Engineer: The target is Elongin-B: MDVFLMIRRHKTTIFTDAKESTTVYELKRIVEGILKRPPEDQRLYKDDQLLDDGKTLGDSGFTNQTARPQAPATVGLAFRISDDAFEQLQVDPFSNPPELPDVMKPQDSGSTANEQSVQ

The starting design is a 91-residue minibinder: GEEEEEIVEVLEELMEKGEDPEELMRLIFIYYARYRAKKRRAKEKGNEEEAEELERVLRRLKRLFDEVNRRYNSGGGDDEITMYMRFLFDQ

Folding the sequences together gives this model.
């Protein structure tokens, strides 16, 4: 099952998909490819809960139902700052959403159920 | 289709109006993910024309994401806002 994520640290955001079966460690490898920090220098979080490298995203609470394309789930990211310490988790809030034109508002035409699980 | 192209045009207009780049890129990702799923469904139904139309829309959305990100990053090295969009699974 596909999951849709925002991996966020301070003002950095990585928008990515993954699988419920993807491990937390594998997600750290994706981050490494983009931000050039190895997995041992990363902590990933769901809300305030530190994620375990060996667990899958699904076992960590990221499911097709909670990490949907139209509502990606947030994964917090913190980096190591020394041999013995990581920075405090801080994810800056998004700015205020813009006022949406009618065409972009939640759809009121057709079946909207298809937008989250089109398989 | 017409709906998808209208959404892209609205997103482009929001960029030109100087809307907040963080929220704009989030919207682009949401619609990109939605239209990628719709393209997959069209291919499964054998509707190759719809799938190709959606592919063109997806390319426009990707270019738009990159343009918003470039404008934001080229606006100053001290903005600290950096956005990446990566899809690991092809449709």
């Amino acid at each position: 099952m596909d999951v849709f994520l925002m991996i966020r640290r301070h003002k950095t955001t990585i928008f990515t998909d993954a699988k419920e079966s993807t491990t937390v460690y594998e997600l750290k490898r994706i981050v490494e490819g983009i931000l050039k920090r190895p997995p041992e220098d990363q902590r990933l979080y769901k809300d305030d809960q530190l994620l375990d490298d060996g667990k899958t995203l699904g076992d960590s609470g990221f499911t097709n139902q909670t990490a949907r394309p139209q509502a990606p789930a947030t994964v917090g990211l913190a980096f190591r700052i020394s041999d013995d310490a990581f920075e405090q988790l801080q994810v800056d809030p998004f700015s205020n959403p813009p006022e949406l034109p009618d065409v972009m508002k939640p759809q009121d035409s057709g079946s909207t159920a298809n937008e989250q699980s089109v398989q | 289709g017409e709906e998808e192209e209208e959404i892209v045009e609205v997103l482009e207009e929001l960029m030109e109006k100087g809307e907040d780049p963080e929220e704009l890129m989030r919207l682009i990702f949401i619609y990109y993910a939605r239209y990628r799923a719709k393209k997959r469904r069209a291919k499964e139904k054998g509707n190759e024309e719809e799938a190709e139309e959606l592919e063109r829309v997806l390319r426009r959305l990707k270019r738009l994401f990159d343009e918003v990100n470039r404008r934001y990053n080229s606006g100053g090295g001290d903005d600290e806002i950096t956005m990446y969009m990566r899809f690991l699974f092809d449709q």

Where do they meet?

Analyst: All structures and binding outcomes here are computed, not measured. The binder's strand around Thr82 to Arg86 pairs with the target's backbone from Lys11 to Phe15, and the following loop runs along target Asp17 to Lys19. Binder helix 2 covers target Phe4, Phe15 and Pro72, while helix 1 meets the target's tail around Val103 and Met104.

Engineer: Each step makes substitutions in the incumbent, the best binder so far. What do Arg26Asp, Glu80Tyr and Leu88Phe do?

Analyst: Predicted affinity falls. Arg26 in helix 2 lies against target Met6, Phe15 and Phe94, a greasy patch that probably suits a short carboxylate poorly. Loop residue Leu88 touches target Ile30, while Glu80 is peripheral. The variant has no reliable pose, so the cause is uncertain.

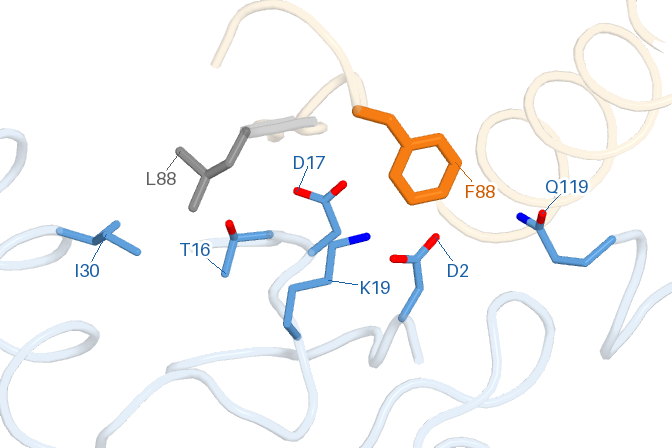
Leu88Phe overlaid on the earlier pose, with the old side chain gray, the new one orange, and target residues including Asp17 and Ile30 blue. Each close-up shows one of several predicted models, with close polar atoms joined by dashes; the description keeps to bonds found in a majority of the models.

Engineer: What about Ile30Thr and Arg40Thr, both in helix 2?

Analyst: Predicted binding is about the same, so the incumbent stays. Binder Thr30 keeps target Gln70 but loses Pro72, and Arg40's salt bridge to target Asp2 disappears. Neither contact seems essential, although new ones elsewhere may compensate.

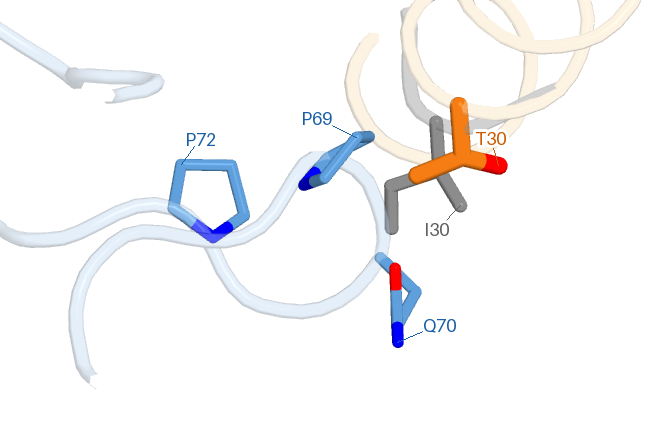
Ile30Thr beside target Pro69, Gln70 and Pro72.

Engineer: And Phe29Leu, Arg40Ala and Tyr84Leu?

Analyst: Predicted binding is far weaker. In the incumbent, Phe29 sits among target Phe4, Phe15 and Pro72, and Tyr84 rests on target Ile14, Ile34 and Leu35. Since Arg40 appears dispensable, losing one or both rings is the likelier cause, though the variant cannot be placed with confidence.

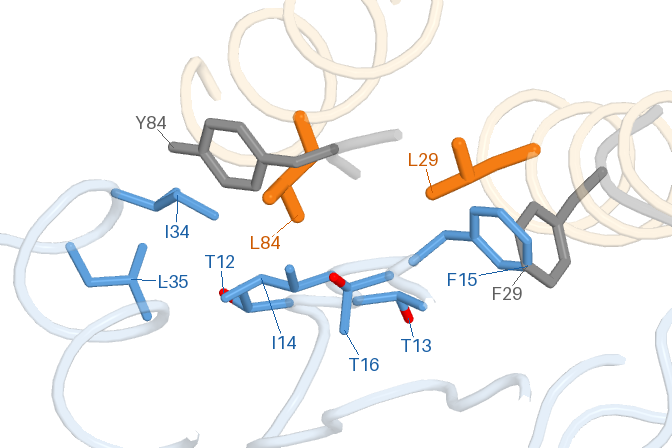
Tyr84Leu and Phe29Leu with target Ile14, Phe15, Ile34 and Leu35.

Engineer: How do Arg34Tyr, Phe65Leu and Phe87His fare?

Analyst: They are computed to be unfavorable. Arg34 only grazes target Pro69 and Gln70, Phe65 reaches from helix 3 to target Phe15, and Phe87 lies against target Asp17. Leucine might cover Phe15 less well, but there is no dependable pose to show it.

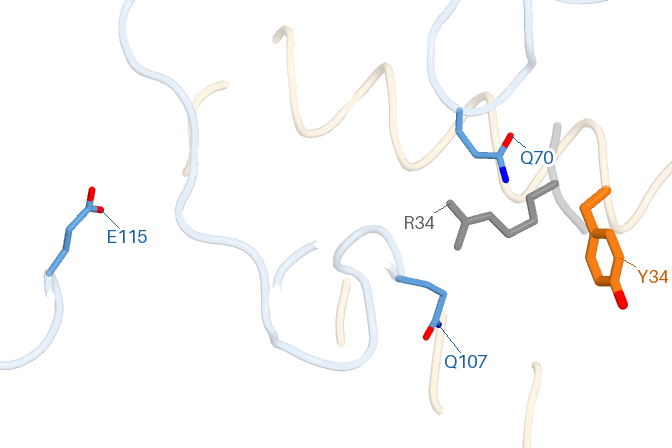
Arg34Tyr with target Gln70, Gln107 and Glu115.

Engineer: What happens with Tyr31Asn, Thr82Tyr and Leu88Thr?

Analyst: Predicted affinity holds level, and they are not kept. Asn31 gives up the hydrogen bond and packing with target Met104, which also loses binder Ile7 and Leu11. Meanwhile, Tyr82 keeps the strand pairing and touches target Thr12, and Thr88 trades target Ile30 for another hydrogen bond to Asp17. Gains and losses may cancel.

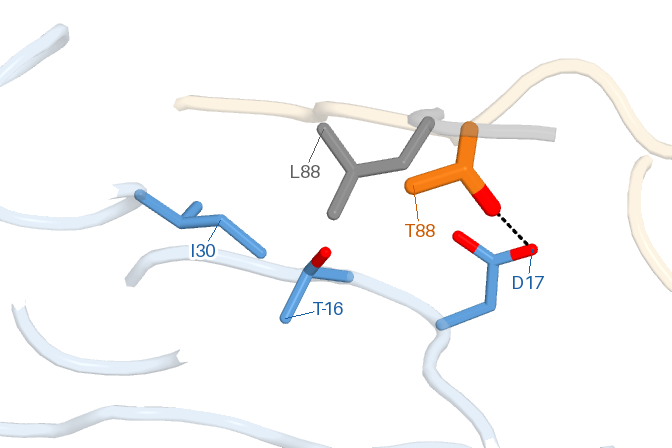
Leu88Thr near target Thr16, Asp17 and Ile30.

Engineer: And Arg36Gln, Asp79Val and Glu80Asp?

Analyst: The modelled interface is about as good as before, so the starting design remains. Gln36 loses the salt bridge to target Asp17, apparently at little cost. Binder loop positions 79 and 80 make at most glancing contact before and after.

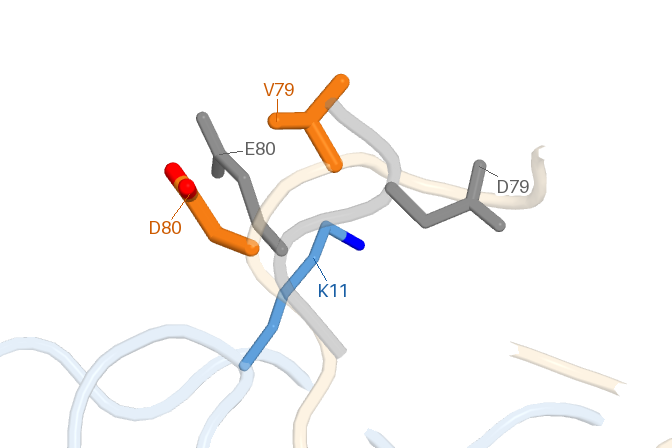
Glu80Asp and Asp79Val near target Lys11.

Engineer: What do Glu22Asp and Arg86Leu do?

Analyst: Predicted affinity rises sharply, and this becomes the incumbent. Asp22, early in helix 2, keeps target Phe94 and hydrogen-bonds to both the backbone and side chain of Ser95. Leu86 retains the backbone pairing with target Phe15 and settles against Ile34. The shorter acid plausibly fits the serine better, and leucine suits a nonpolar neighbor, but their contributions cannot be separated.

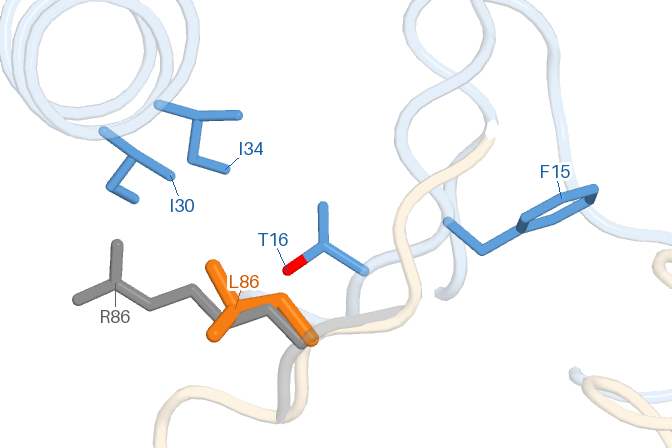
Arg86Leu with target Phe15, Thr16, Ile30 and Ile34.

Engineer: From there, what about Glu6Gln, Glu80Gln and Phe87Val?

Analyst: That design is predicted to bind more weakly. The pose shifts, with Val87 leaving target Asp17 to pair with Phe15 and touch Ile34. Binder Asp22 exchanges its Ser95 bonds for a salt bridge to target Arg8. Gln6 still touches target Val103 and Gln80 makes no lasting contact, so the rearrangement looks the likelier cause.

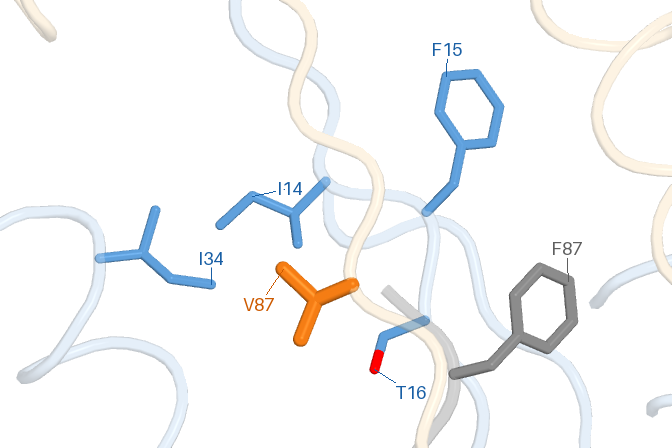
Phe87Val near target Phe15, Thr16 and Ile34, with the old binder overlaid on the new pose.

Engineer: And Glu3Arg, Asp20Arg and Met85Leu?

Analyst: The modelled interface deteriorates. Arg3 reaches target Val103, Arg20 bonds to the backbone of target Asn96, and Leu85 pairs with the target strand and touches Ile34. However, binder Tyr84 loses Ile34, and binder Glu19 and Ile81 lose target Pro98 and Lys11. The new contacts may displace better ones.

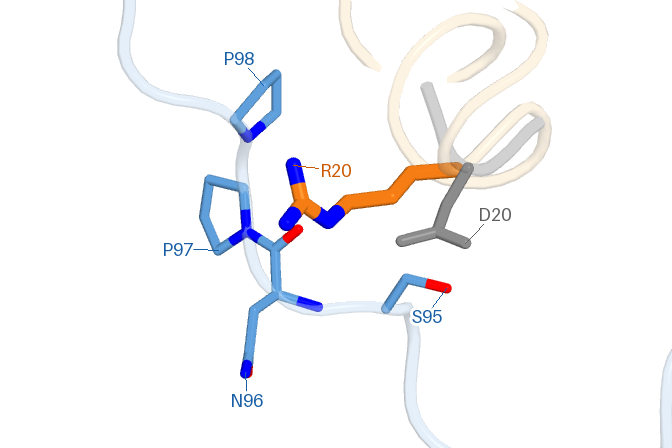
Asp20Arg beside target Ser95, Asn96, Pro97 and Pro98.

Engineer: How about Ala33Glu, Phe87Lys and Leu88Trp?

Analyst: Predicted affinity falls steeply. Glu33 still touches target Phe4 but brings a negative charge close to target Asp17. Lys87 hardly reaches that aspartate, Trp88 loses both its backbone bond to it and its contact with target Ile30, and binder Phe89 leaves target Ala18 and Lys19. Repulsion and a dislodged loop could both contribute.

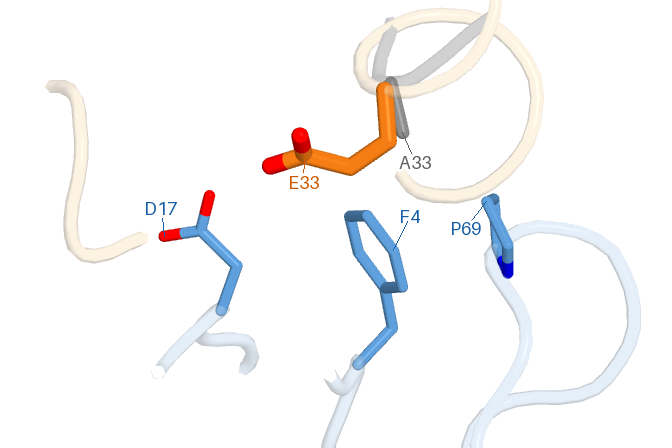
Ala33Glu with target Phe4, Asp17 and Pro69.

Engineer: What comes of Asp22Glu, Leu86Ile and Phe89Asn?

Analyst: Predicted binding is much weaker. Glu22 forms a salt bridge with target Arg8 instead of bonding to Ser95, and Ile86 touches target Thr16 instead of Ile34. Asn89 adds hydrogen bonds to target Asp17 and Ala18, so the damage more plausibly lies at binder positions 22 and 86, where length and branching seem to matter.

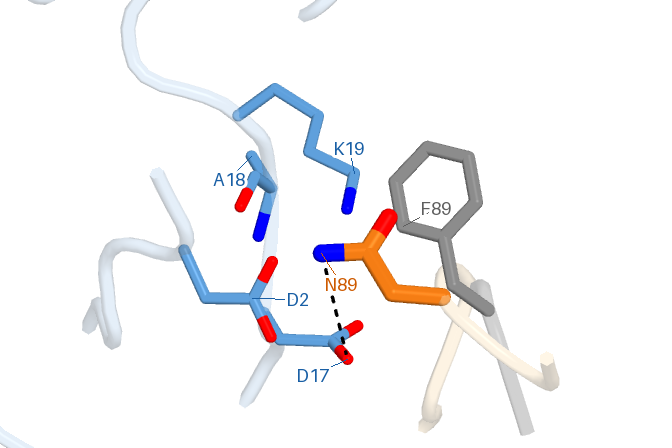
Phe89Asn among target Asp2, Asp17, Ala18 and Lys19.

Engineer: And the step with Met25Asn, Arg26Leu and Thr82Glu?

Analyst: The modelled interface improves, and all three carry forward. Asn25 makes fuller contact with target Phe15. Leu26 keeps target Phe15 and Phe94 and exchanges Met6 for Pro72, plausibly suiting that nonpolar patch better than a charged residue does. Glu82 preserves the strand pairing and hydrogen-bonds to target Thr12, while binder Asp79 gains a salt bridge to target Lys11. No one substitution can take the credit.

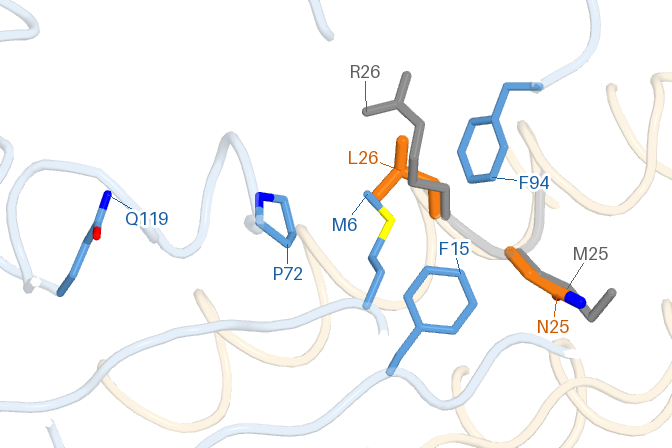
Arg26Leu and Met25Asn with target Met6, Phe15, Pro72 and Phe94.

Engineer: What about Glu82Ala, Phe87Trp and Phe89Tyr?

Analyst: Together they are computed to be strongly unfavorable. Ala82 keeps the backbone pairing but loses the hydrogen bond to target Thr12. Trp87 adds contact with target Phe4, and Tyr89 with target Asp17 and Ala18, yet binder Asp22 lets go of target Ser95. The lost polar contacts may outweigh the extra packing.

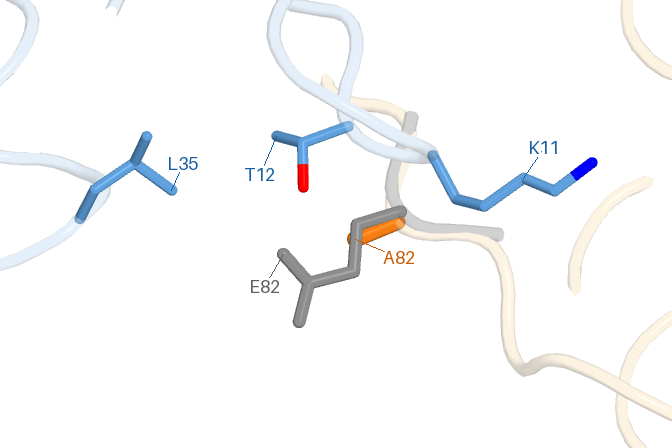
Glu82Ala near target Lys11, Thr12 and Leu35.

Engineer: How do Leu14Phe, Gly76Ser and Phe89Asn fare?

Analyst: The design is predicted to bind more tightly and becomes the incumbent. Phe14 in helix 1 reaches target Pro98 and Leu100, where leucine has no lasting contact. Asn89 hydrogen-bonds to target Asp2, Asp17 and Ala18, while Ser76 stays off the interface. Phe89Asn also appears in an earlier, strongly unfavorable combination, so its own worth is unresolved.

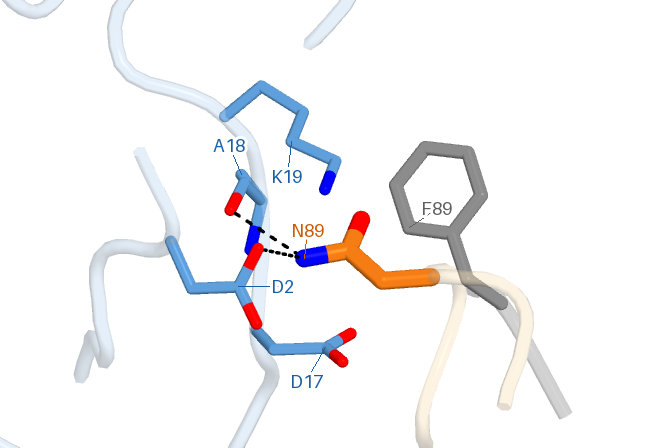
Phe89Asn beside target Asp2, Asp17, Ala18 and Lys19.

Engineer: And Glu23Lys, Asn25Tyr and Glu82Pro?

Analyst: The modelled interface deteriorates badly. Glu23 lies along target Ser95 to Pro98, whereas Lys23 keeps only Pro98. Tyr25 still touches target Phe15. Proline has no amide hydrogen to donate, and Pro82 loses the pairing with target Lys11 as well as the bond to Thr12. Binder helix 1 also sheds contacts with the target's tail, so several losses probably add up.

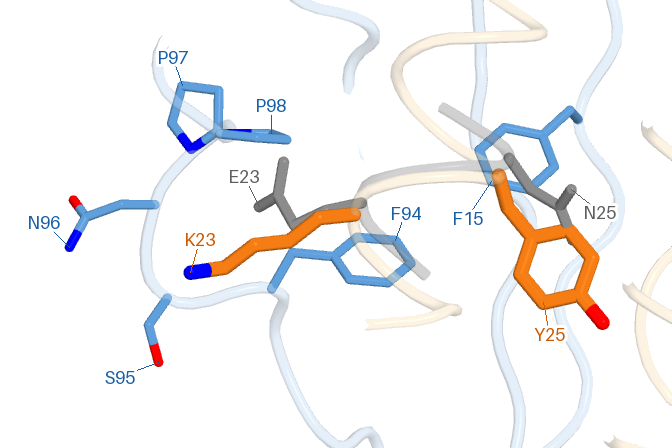
Glu23Lys and Asn25Tyr with target Phe15 and Phe94 to Pro98.

Engineer: What do Phe29Gln, Asp79Tyr and Met85Phe do?

Analyst: Predicted affinity falls a long way. Gln29 replaces a ring seated against target Phe4, Phe15, Thr16 and Pro72, and Tyr79 removes the charge that pairs with target Lys11. Met85 only brushes target Phe15. No trustworthy pose emerges, but the result fits the earlier suggestion that binder Phe29 matters.

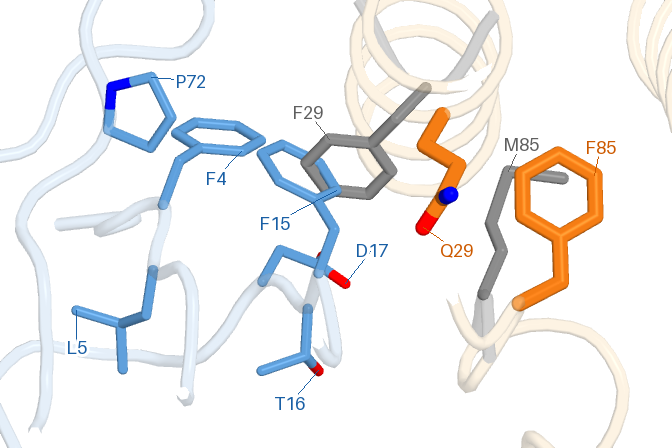
Phe29Gln and Met85Phe with target Phe4, Phe15, Thr16 and Pro72.

Engineer: Which design is best overall?

Analyst: The incumbent carrying Leu14Phe, Glu22Asp, Met25Asn, Arg26Leu, Gly76Ser, Thr82Glu, Arg86Leu and Phe89Asn, which is predicted to bind far more tightly than the start. Its sequence is: GEEEEEIVEVLEEFMEKGEDPDELNLLIFIYYARYRAKKRRAKEKGNEEEAEELERVLRRLKRLFDEVNRRYNSGSGDDEIEMYMLFLNDQ

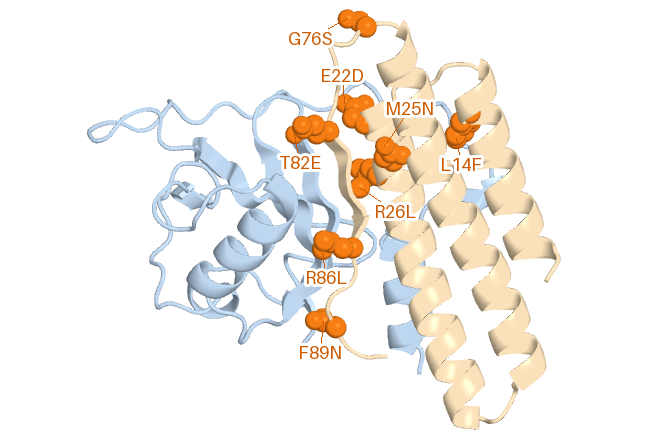
The final complex, with the target pale blue, the binder pale orange, and side chains that differ from the start as orange spheres.

Engineer: So what does this target want from a binder?

Analyst: The predictions favor a paired strand flanked by nonpolar packing, though each preference is inferred from grouped substitutions. On the binder's strand, that means a hydrogen-bonding Glu82 beside target Thr12, aromatic Tyr84 over target Ile14, Ile34 and Leu35, and Leu86 against Ile34. In the following loop, Phe87 and Leu88 hold target Asp17, and Asn89 offers polar contacts.

In helix 2, they favor aromatic Phe29 and nonpolar Leu26 around target Phe15 and Pro72, with a short acid, Asp22, at target Ser95. Every step that loses those serine bonds lowers predicted affinity. In helix 1, Phe14 extends the packing onto target Pro98 and Leu100. The salt bridges from binder Arg36 and Arg40 appear optional.

The predictions argue against acids at binder positions 26 and 33, proline in the strand, large rings at 88, and giving up the rings at 29 and 84. Even conservative substitutions at 22 and 86 deserve caution.